The surface this nanobody covers on its target, a macro domain-containing protein from Porphyromonas, is mostly loops, with a few helix residues alongside. Those loops offer both exposed backbone and nonpolar side chains.

Target sequence: MTARQLPNGWQQLSDRSDSQYTPECISVLQENEIFIFGSNLLGRHMGGAARTAHRVFNAEMGVFEGLTGQAYALPTLDKDMHPVTPEALRASFHRLLLFVLDHSKLTFYLTEVGCGIAGWPIEDVRDLLWKAVRELSEEAYELRAMPTNLLIPKRFSKS

Starting nanobody: QVQLVESGGGLVQAGGSLRLSCVVSGSTFGIHFMGWYRQAPGKQRELVAAINRYDITEYVDSVKGRFTISKDNAKKTVYLQMNSLKPEDTADYFCNLLINVYTRISVWGQGTQVTVSS

Predicted structure:
């Protein structure tokens, strides 16, 4: 059996410095930088990171998933502002990762989505993110790698 | 079996205040999330304010600074303090309790009408 190797566009987290994780506060972005925030399924960006995404980074009201302006909406709450299911969150991470890999000229900053009003423990969201990584690449999962152009919260890097 | 009973609605002049209460009975299971919602005639139901098990709160922009959600765990009650009321706040107000995120079991109350006159 040949040794495992990373697919194109992935980087082991062990090769990252502390500055290659999402900062706790993001108030300004360069032109090619994208703010990933937790959204609800009606795209009502009411508070927390979602309010910042709308007011500062031009996230479009009514868009509950995907890139508008300099912000990427990742649904963590349903239309009634209840937390989405774990499977729905994992699926949204899967779609996010594919989008990030498809947009290698952009740099994406993932926030601690789902850990505010949605009420998910950090560990649960982290584990769902890594499950989505595994679905895309067993090798990336085993080597603890993320797309080169995706910064994640430091608390999502630890297993 | 979990039941929710809202109270505190009524008719009030603009600029006035009301305090809504939502009493939870029958629950012996953990509460993940509680919310106050409103629905005006011809409009979709919208979240007004929510509080989760970690006491993190959220508000719709139109009520920030005027409305406050709180809870009293001993009384199993969630409150919505509504100050500086406006005619556009007129609606049926409902509370909702999410009991289990995995099964998405939630309970709605029957609602309480709030009418704000100019």
């Amino acid at each position: 059996m040949t040794a495992r190797q990373l697919p194109n566009g992935w980087q082991q987290l062990s090769d990252r410095s502390d500055s290659q994780y999402t900062p706790e506060c993001i108030s300004v972005l360069q032109e090619n930088e994208i703010f990933i925030f937790g959204s609800n399924l009606l795209g009502r960006h009411m508070g927390g990171a979602a309010r910042t995404a709308h007011r500062v980074f031009n996230a479009e009201m009514g868009v509950f998933e995907g890139l508008t302006g300099q912000a990427y909406a990742l649904p963590t709450l349903d239309k009634d502002m209840h937390p989405v299911t774990p499977e729905a969150l994992r699926a949204s991470f899967h779609r996010l990762l594919l989008f990030v890999l498809d947009h290698s000229k952009l740099t994406f900053y993932l926030t601690e989505v789902g850990c505010g009003i949605a009420g998910w423990p950090i560990e649960d969201v982290r584990d769902l993110l890594w499950k989505a990584v595994r679905e895309l690449s067993e090798e990336a999962y085993e080597l603890r790698a993320m797309p080169t152009n995706l910064l994640i919260p430091k608390r999502f890097s630890k297993s | 079996q979990v039941q929710l009973v809202e109270s505190g609605g009524g008719l009030v002049q603009a600029g006035g205040s009301l305090r809504l209460s939502c009493v939870v009975s029958g629950s012996t299971f953990g509460i993940h999330f509680m919310g106050w919602y409103r629905q005006a005639p011809g409009k979709q139901r919208e979240l007004v304010a929510a509080i989760n098990r970690y006491d993190i709160t959220e508000y719709v922009d139109s009520v920030k600074g005027r409305f406050t959600i709180s809870k009293d765990n001993a009384k199993k009650t969630v409150y919505l303090q509504m100050n500086s009321l406006k005619p556009e706040d007129t609606a049926d107000y409902f509370c909702n309790l999410l009991i289990n995120v995995y099964t998405r079991i939630s309970v709605w109350g029957q609602g309480t009408q709030v009418t704000v006159s100019s």

All structures and binding effects here are computed predictions rather than measurements. Numbering is sequential along each chain, with no antibody scheme applied. Each candidate is built on the best design so far, the parent, and its edits carry forward only if it replaces that parent.

The first candidate combines Tyr54Trp and Tyr59Asn in CDR2. Tyr54 rests on target Gly119, while Tyr59 only grazes target Met46. The model estimates that the pair diminishes binding. It cannot place this nanobody reliably, so contacts do not show whether the larger ring at 54 or the lost ring at 59 is responsible.

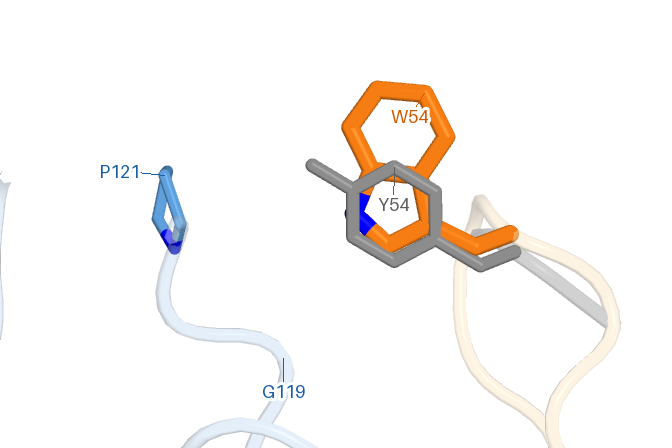
Tyr54Trp near target Gly119 and Pro121, with the old side chain gray, the new one orange and target residues blue. Dashes in these pictures mark polar contacts in a single prediction; the text counts only contacts that most of the models share.

Next come Tyr54Lys and Asn96Lys, replacing the ring on target Gly119 and a CDR3 amide that hydrogen-bonds to target His82. The predicted binding outlook is likely negative. No dependable pose emerges, though lysine may be too long to reproduce the asparagine's bond.

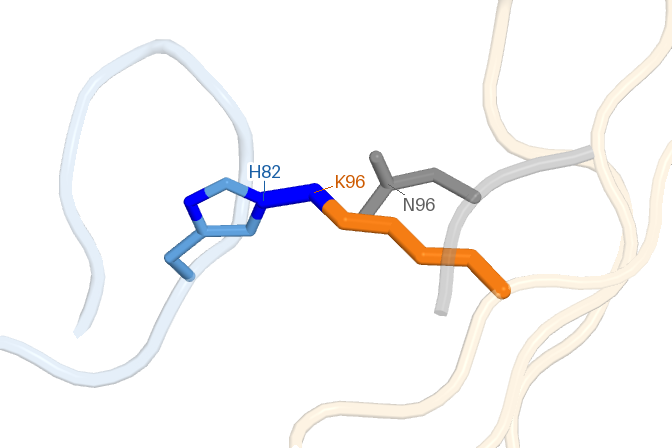
Asn96Lys beside target His82.

Asn52Tyr and Arg53Lys change neighbors in CDR2. Asn52 hydrogen-bonds to the backbone of target Gly116 and Ile117 and lies against the latter, while Arg53 bonds to the backbone of target Gly119. Per the model, these edits probably impair recognition severely. The binding geometry is unresolved, but a small amide plausibly fits against this backbone where a bulky ring cannot.

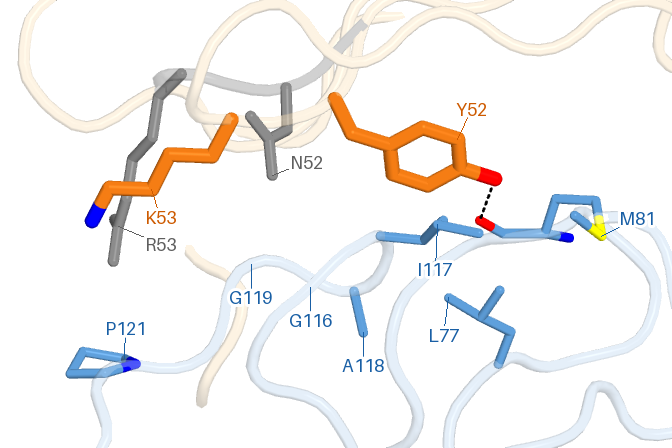
Asn52Tyr and Arg53Lys along target Gly116 to Gly119.

Asn52Ile replaces the same backbone-binding amide, accompanied by Tyr102Val in CDR3, where the tyrosine leans on target Pro86. The binder bearing both is predicted to underperform the parent. Its placement is uncertain. Isoleucine has no side-chain hydrogen bonds to offer and valine has less reach than tyrosine, so either could contribute.

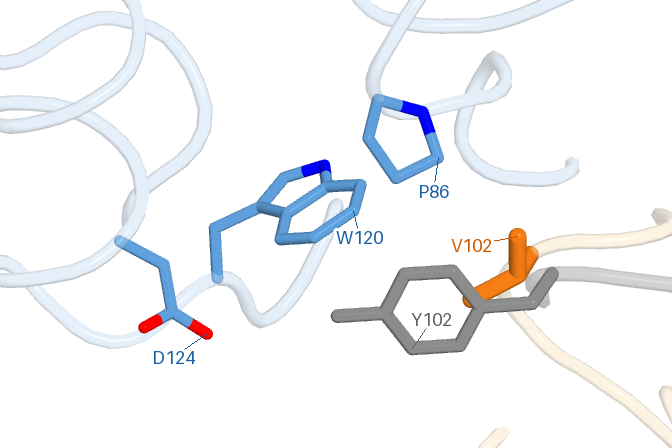
Tyr102Val, laid onto the parent's pose, near target Pro86, Trp120 and Asp124.

Leu98Phe and Ser106Thr both lie in CDR3. Leu98 sits against target His82 and Pro83, and Ser106 just brushes that histidine. The computed outcome is a gain in binding, making this the new parent. Phe98 keeps both partners, and Thr106 remains marginal. A flat aromatic face may cover the histidine and proline rings better than leucine does, although neither edit is tested alone.

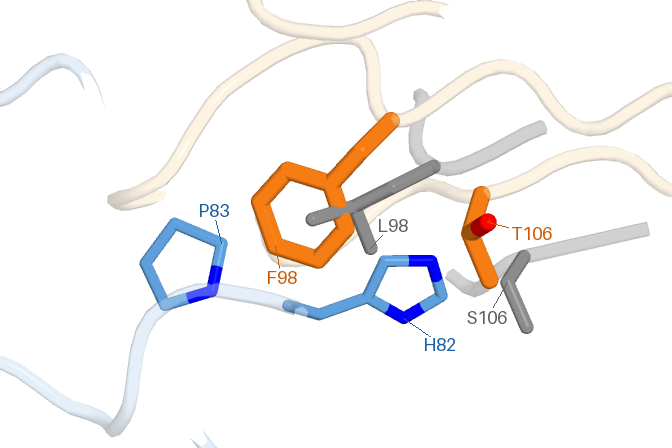
Leu98Phe and Ser106Thr beside target His82 and Pro83.

The next candidate has His32Arg in CDR1 and Ala50Phe in CDR2. His32 hydrogen-bonds to the backbone of target Ala118 and touches target Gly119, while Ala50 meets target Ile117. The model estimates that binding drops sharply. With no trustworthy structure, one guess is that phenylalanine overfills a space where a methyl group already reaches the target.

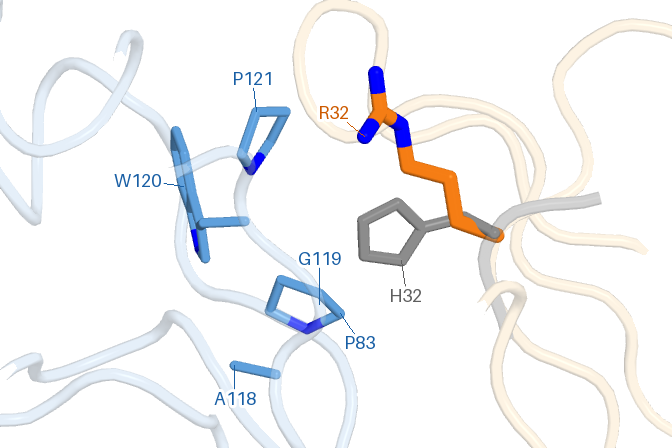
His32Arg near target Pro83, Ala118 and Gly119.

Tyr54Trp returns over target Gly119, now with Arg104Gly in CDR3. In this parent, Arg104 hydrogen-bonds to the backbone of target Pro83 and Val84 and lies along target Thr85. The modelled outlook is strongly negative. No clear pose is found, but glycine removes the whole side chain and may also loosen CDR3.

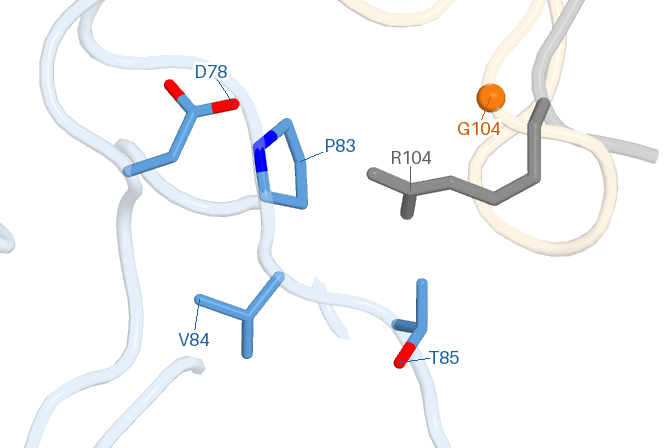
Arg104Gly near target Asp78, Pro83, Val84 and Thr85.

Asn52Tyr is now paired with Phe98Val, changing the amide on target Gly116 and Ile117 and the ring on target His82 and Pro83. Per the model, recognition probably suffers badly. The complex is too uncertain to inspect. Still, every replacement of Asn52 comes in a losing pair, which suggests that its hydrogen bonds matter.

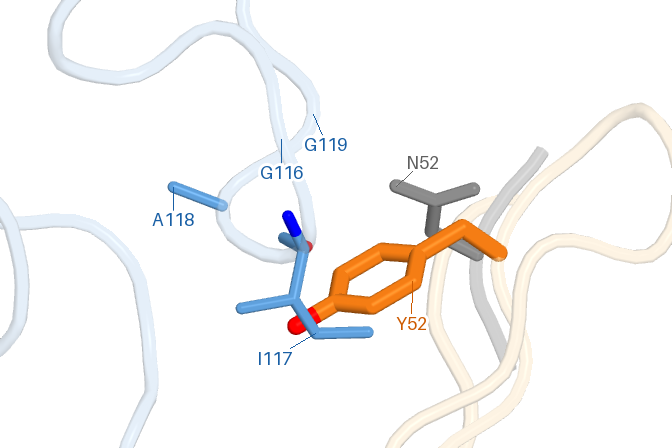
Asn52Tyr, superimposed on the parent's pose, along target Gly116 to Gly119.

Asn96Tyr and Arg104Leu replace the hydrogen-bond partners of target His82 and of the target backbone at Pro83 and Val84. This binder is predicted to fall far short of the parent. It has no reliable placement, but tyrosine may crowd the histidine, and leucine lacks arginine's side-chain donors.

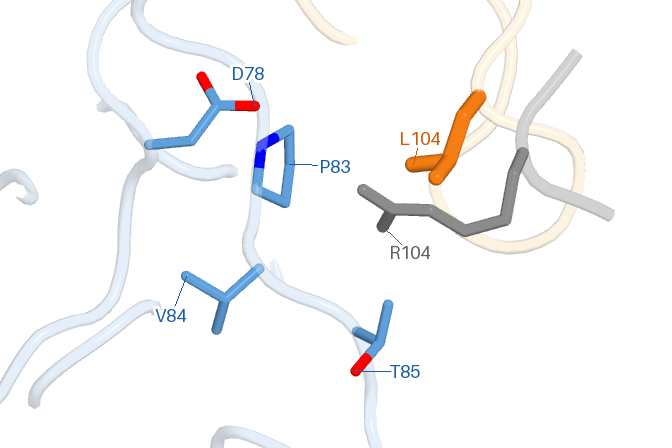
Arg104Leu near target Asp78, Pro83, Val84 and Thr85.

His32Tyr comes with Glu58Ala in CDR2. His32 contacts target Ala118 and Gly119, and Glu58 lies against target Gly47 and Ile117. The predicted outcome is a loss of binding. Tyr32 makes no lasting contact, and Ala58 reaches only target Ile117. Both the missing histidine hydrogen bond and the shorter side chain at 58 could be to blame.

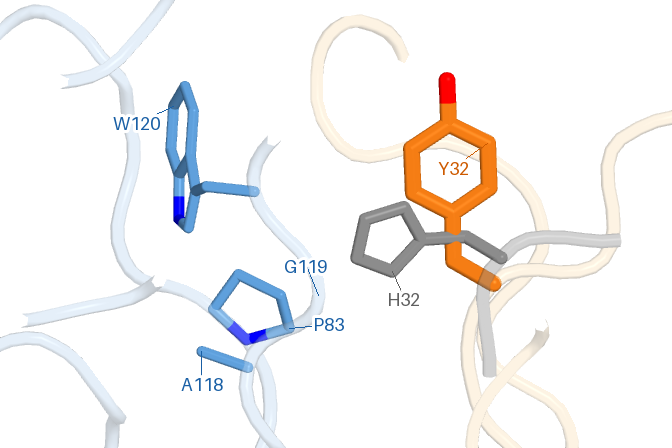
His32Tyr near target Pro83, Ala118 and Gly119.

Phe33Leu in CDR1 is combined with Glu58Leu. Phe33 touches target His82 and Ile117, and Glu58 touches target Gly47 and Ile117. The model estimates that these edits boost binding, so this becomes the parent. Both leucines keep those partners, although binder Arg45 loses its salt bridge to target Asp80. Leucine at 58 plausibly suits the nonpolar patch better than a carboxylate, which is costly to strip of water, but Leu33 may share the credit.

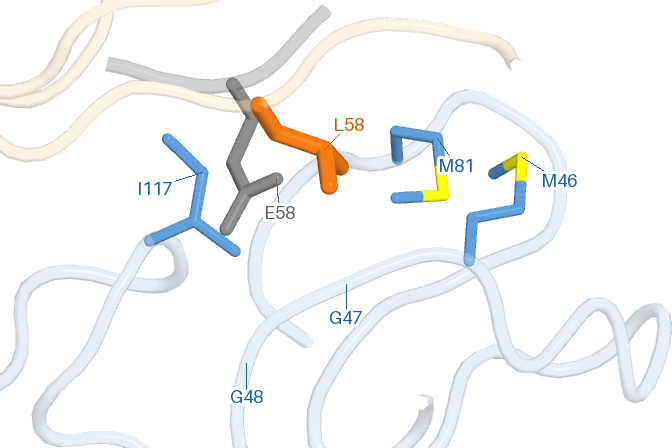
Glu58Leu among target Met46, Gly47, Met81 and Ile117.

Tyr54Phe and Tyr102Leu follow. Tyr54 covers target Gly119, while Tyr102 rests on target Pro86 and, in this parent, hydrogen-bonds to target Asp124. The computed outlook is markedly negative. Phe54 only skims the glycine, and Leu102 has no stable partner. Tyrosine at 102 seems useful for supplying a ring and a hydroxyl together, though the weaker contact at 54 may also count.

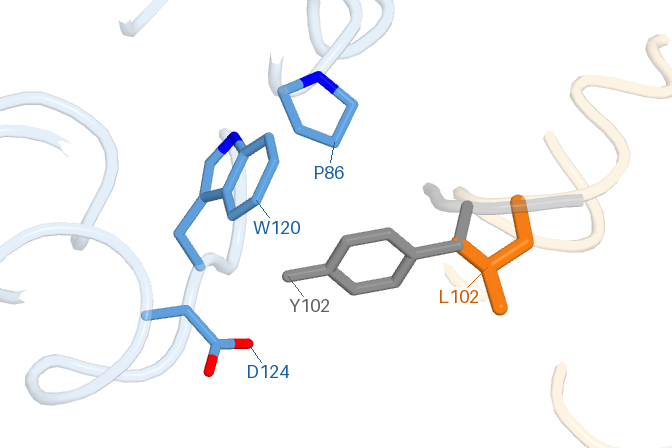
Tyr102Leu near target Pro86, Trp120 and Asp124.

His32Tyr is tried with Leu58Glu, changing the histidine on target Ala118 and Gly119 and the leucine on target Gly47 and Ile117. Per the model, the pair probably impairs recognition. Tyr32 again fails to engage, Glu58 keeps the leucine's partners, and the salt bridge from binder Arg45 to target Asp80 returns. That bridge apparently cannot offset the lost histidine contacts, the restored charge at 58, or both.

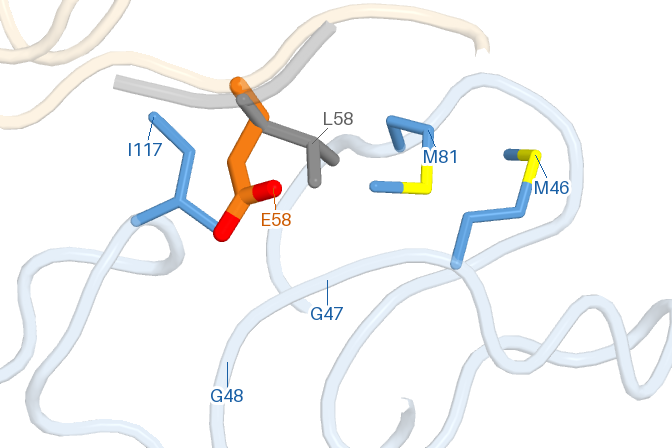
Leu58Glu among target Met46, Gly47, Met81 and Ile117.

Asn96Gln lengthens the amide bonded to target His82, while Tyr102Leu replaces the partner of target Pro86 and Asp124. The binder bearing them is expected to underperform the parent by a wide margin. Its pose is unresolved. Since Tyr102Leu also appears in another large loss, this says little about glutamine itself.

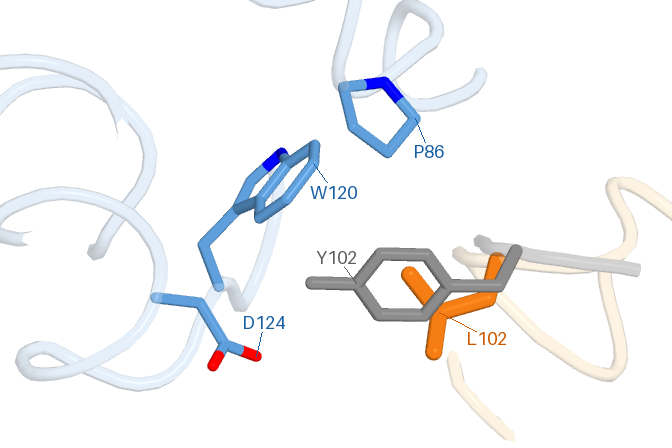
Tyr102Leu with target Pro86, Trp120 and Asp124.

Tyr54Leu and Phe98Leu swap out the rings on target Gly119 and on target His82 and Pro83. The modelled outcome is weaker binding. Leu54 has no persistent contact and Leu98 retains only the proline, although binder Tyr102 picks up target Trp120. Losing the histidine contact supports the idea that phenylalanine spans this spot better.

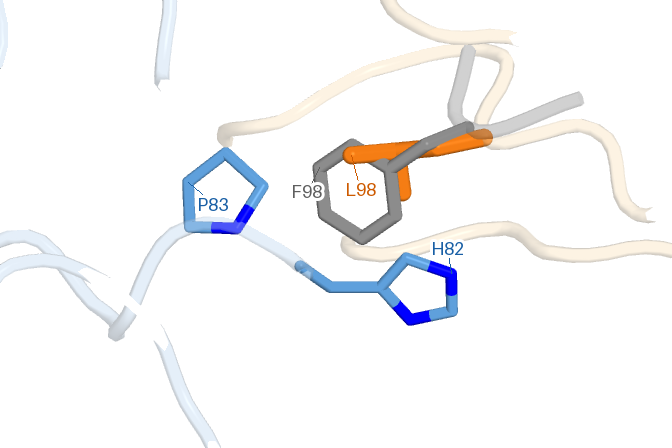
Phe98Leu beside target His82 and Pro83.

Another candidate carries Leu58Gln and Arg104Asn. Leu58 meets target Gly47 and Ile117, while Arg104 bonds to the backbone of target Pro83 and lies along target Thr85. The model estimates greatly diminished binding. Gln58 keeps only the isoleucine, Asn104 hardly reaches the threonine, and binder Asp61 loses a salt bridge to target Arg51. Asparagine is probably too short, and glutamine may be too polar.

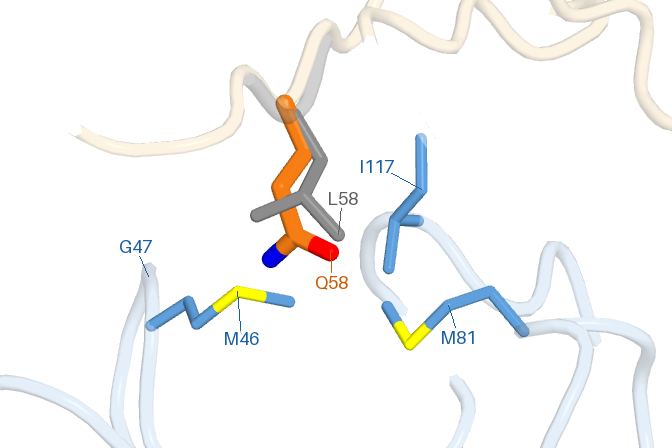
Leu58Gln among target Met46, Gly47, Met81 and Ile117.

Ile56Leu shifts the branching of a CDR2 side chain on target Gly116, and Phe98Tyr adds a hydroxyl to the ring on target His82 and Pro83. The predicted outlook is strongly negative. There is no credible pose to explain so large an effect from such conservative edits, though either site may be sensitive to shape.

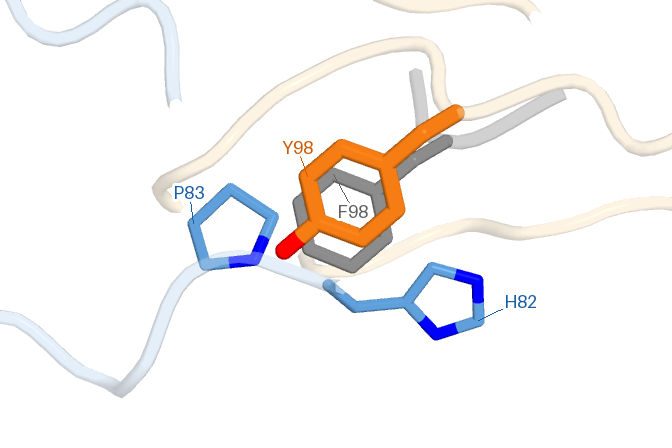
Phe98Tyr beside target His82 and Pro83.

Tyr54Arg is paired with Ile99Gln in CDR3. Tyr54 rests on target Gly119, while Ile99 has no regular target contact. Per the model, the pair probably enhances recognition, and it becomes the parent. Arg54 hydrogen-bonds to the backbone of target Cys115 and Gly116, while Gln99 stays unengaged. Arginine's long reach and multiple donors are the likelier cause, though an indirect effect of Gln99 is possible. Lysine at 54 appeared in a losing pair, so charge alone may not suffice, but its partner edit clouds that comparison.

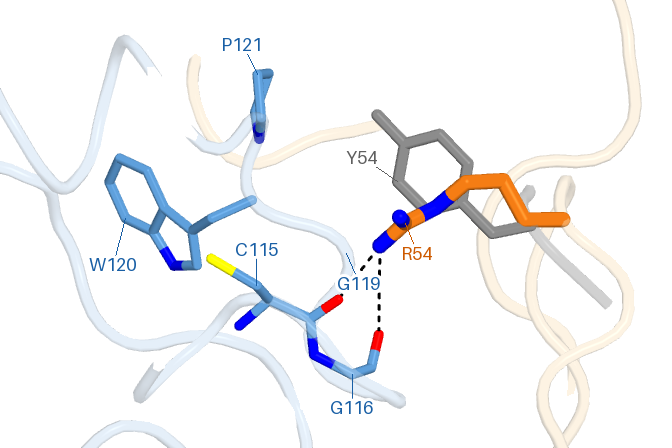
Tyr54Arg near target Cys115, Gly116 and Gly119.

That candidate is the best overall, with much better predicted binding than the start. It carries Phe33Leu, Tyr54Arg, Glu58Leu, Leu98Phe, Ile99Gln and Ser106Thr, and its interface is modelled with confidence.

Final nanobody: QVQLVESGGGLVQAGGSLRLSCVVSGSTFGIHLMGWYRQAPGKQRELVAAINRRDITLYVDSVKGRFTISKDNAKKTVYLQMNSLKPEDTADYFCNLFQNVYTRITVWGQGTQVTVSS

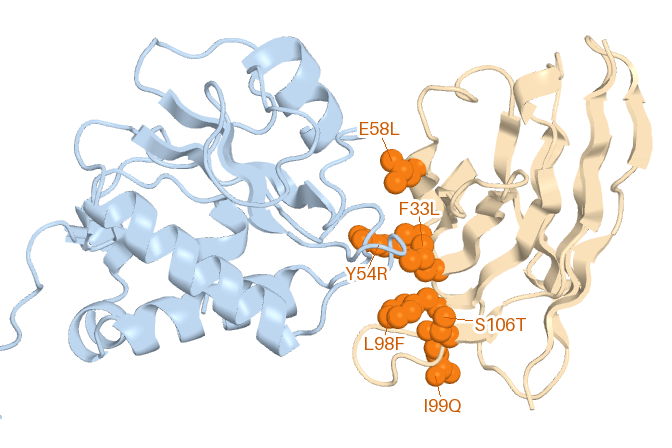
The final complex, with the target pale blue, the binder pale orange and side chains that differ from the start as orange spheres.

Against the target loop from Cys115 to Gly119, the predictions favor backbone hydrogen bonds from a compact Asn52 and a long Arg54. They also favor surrounding target Ile117 with aliphatic side chains: binder Leu33, Ala50, Ile56 and Leu58, the last extending to target Met46 and Gly47.

Along target His82 to Pro86, the preferred binder residues are a short amide at 96, phenylalanine over the histidine and proline at 98, a tyrosine at 102 that also reaches target Asp124, and a backbone-binding arginine at 104. Unedited binder residues contribute contacts too, including Tyr37 to the backbone of target Asp80, Leu47 to target Met81 and Val101 to target Pro83 and Trp120.

The predictions disfavor bulky rings at binder positions 50 and 52, longer side chains at 96, shorter ones at 102 and 104, and polar or very small ones at 58. Replacing His32 never features in a gain, although it is not among the final contacts. Because every edit comes with a partner, these preferences are inferences, firmest where several candidates agree.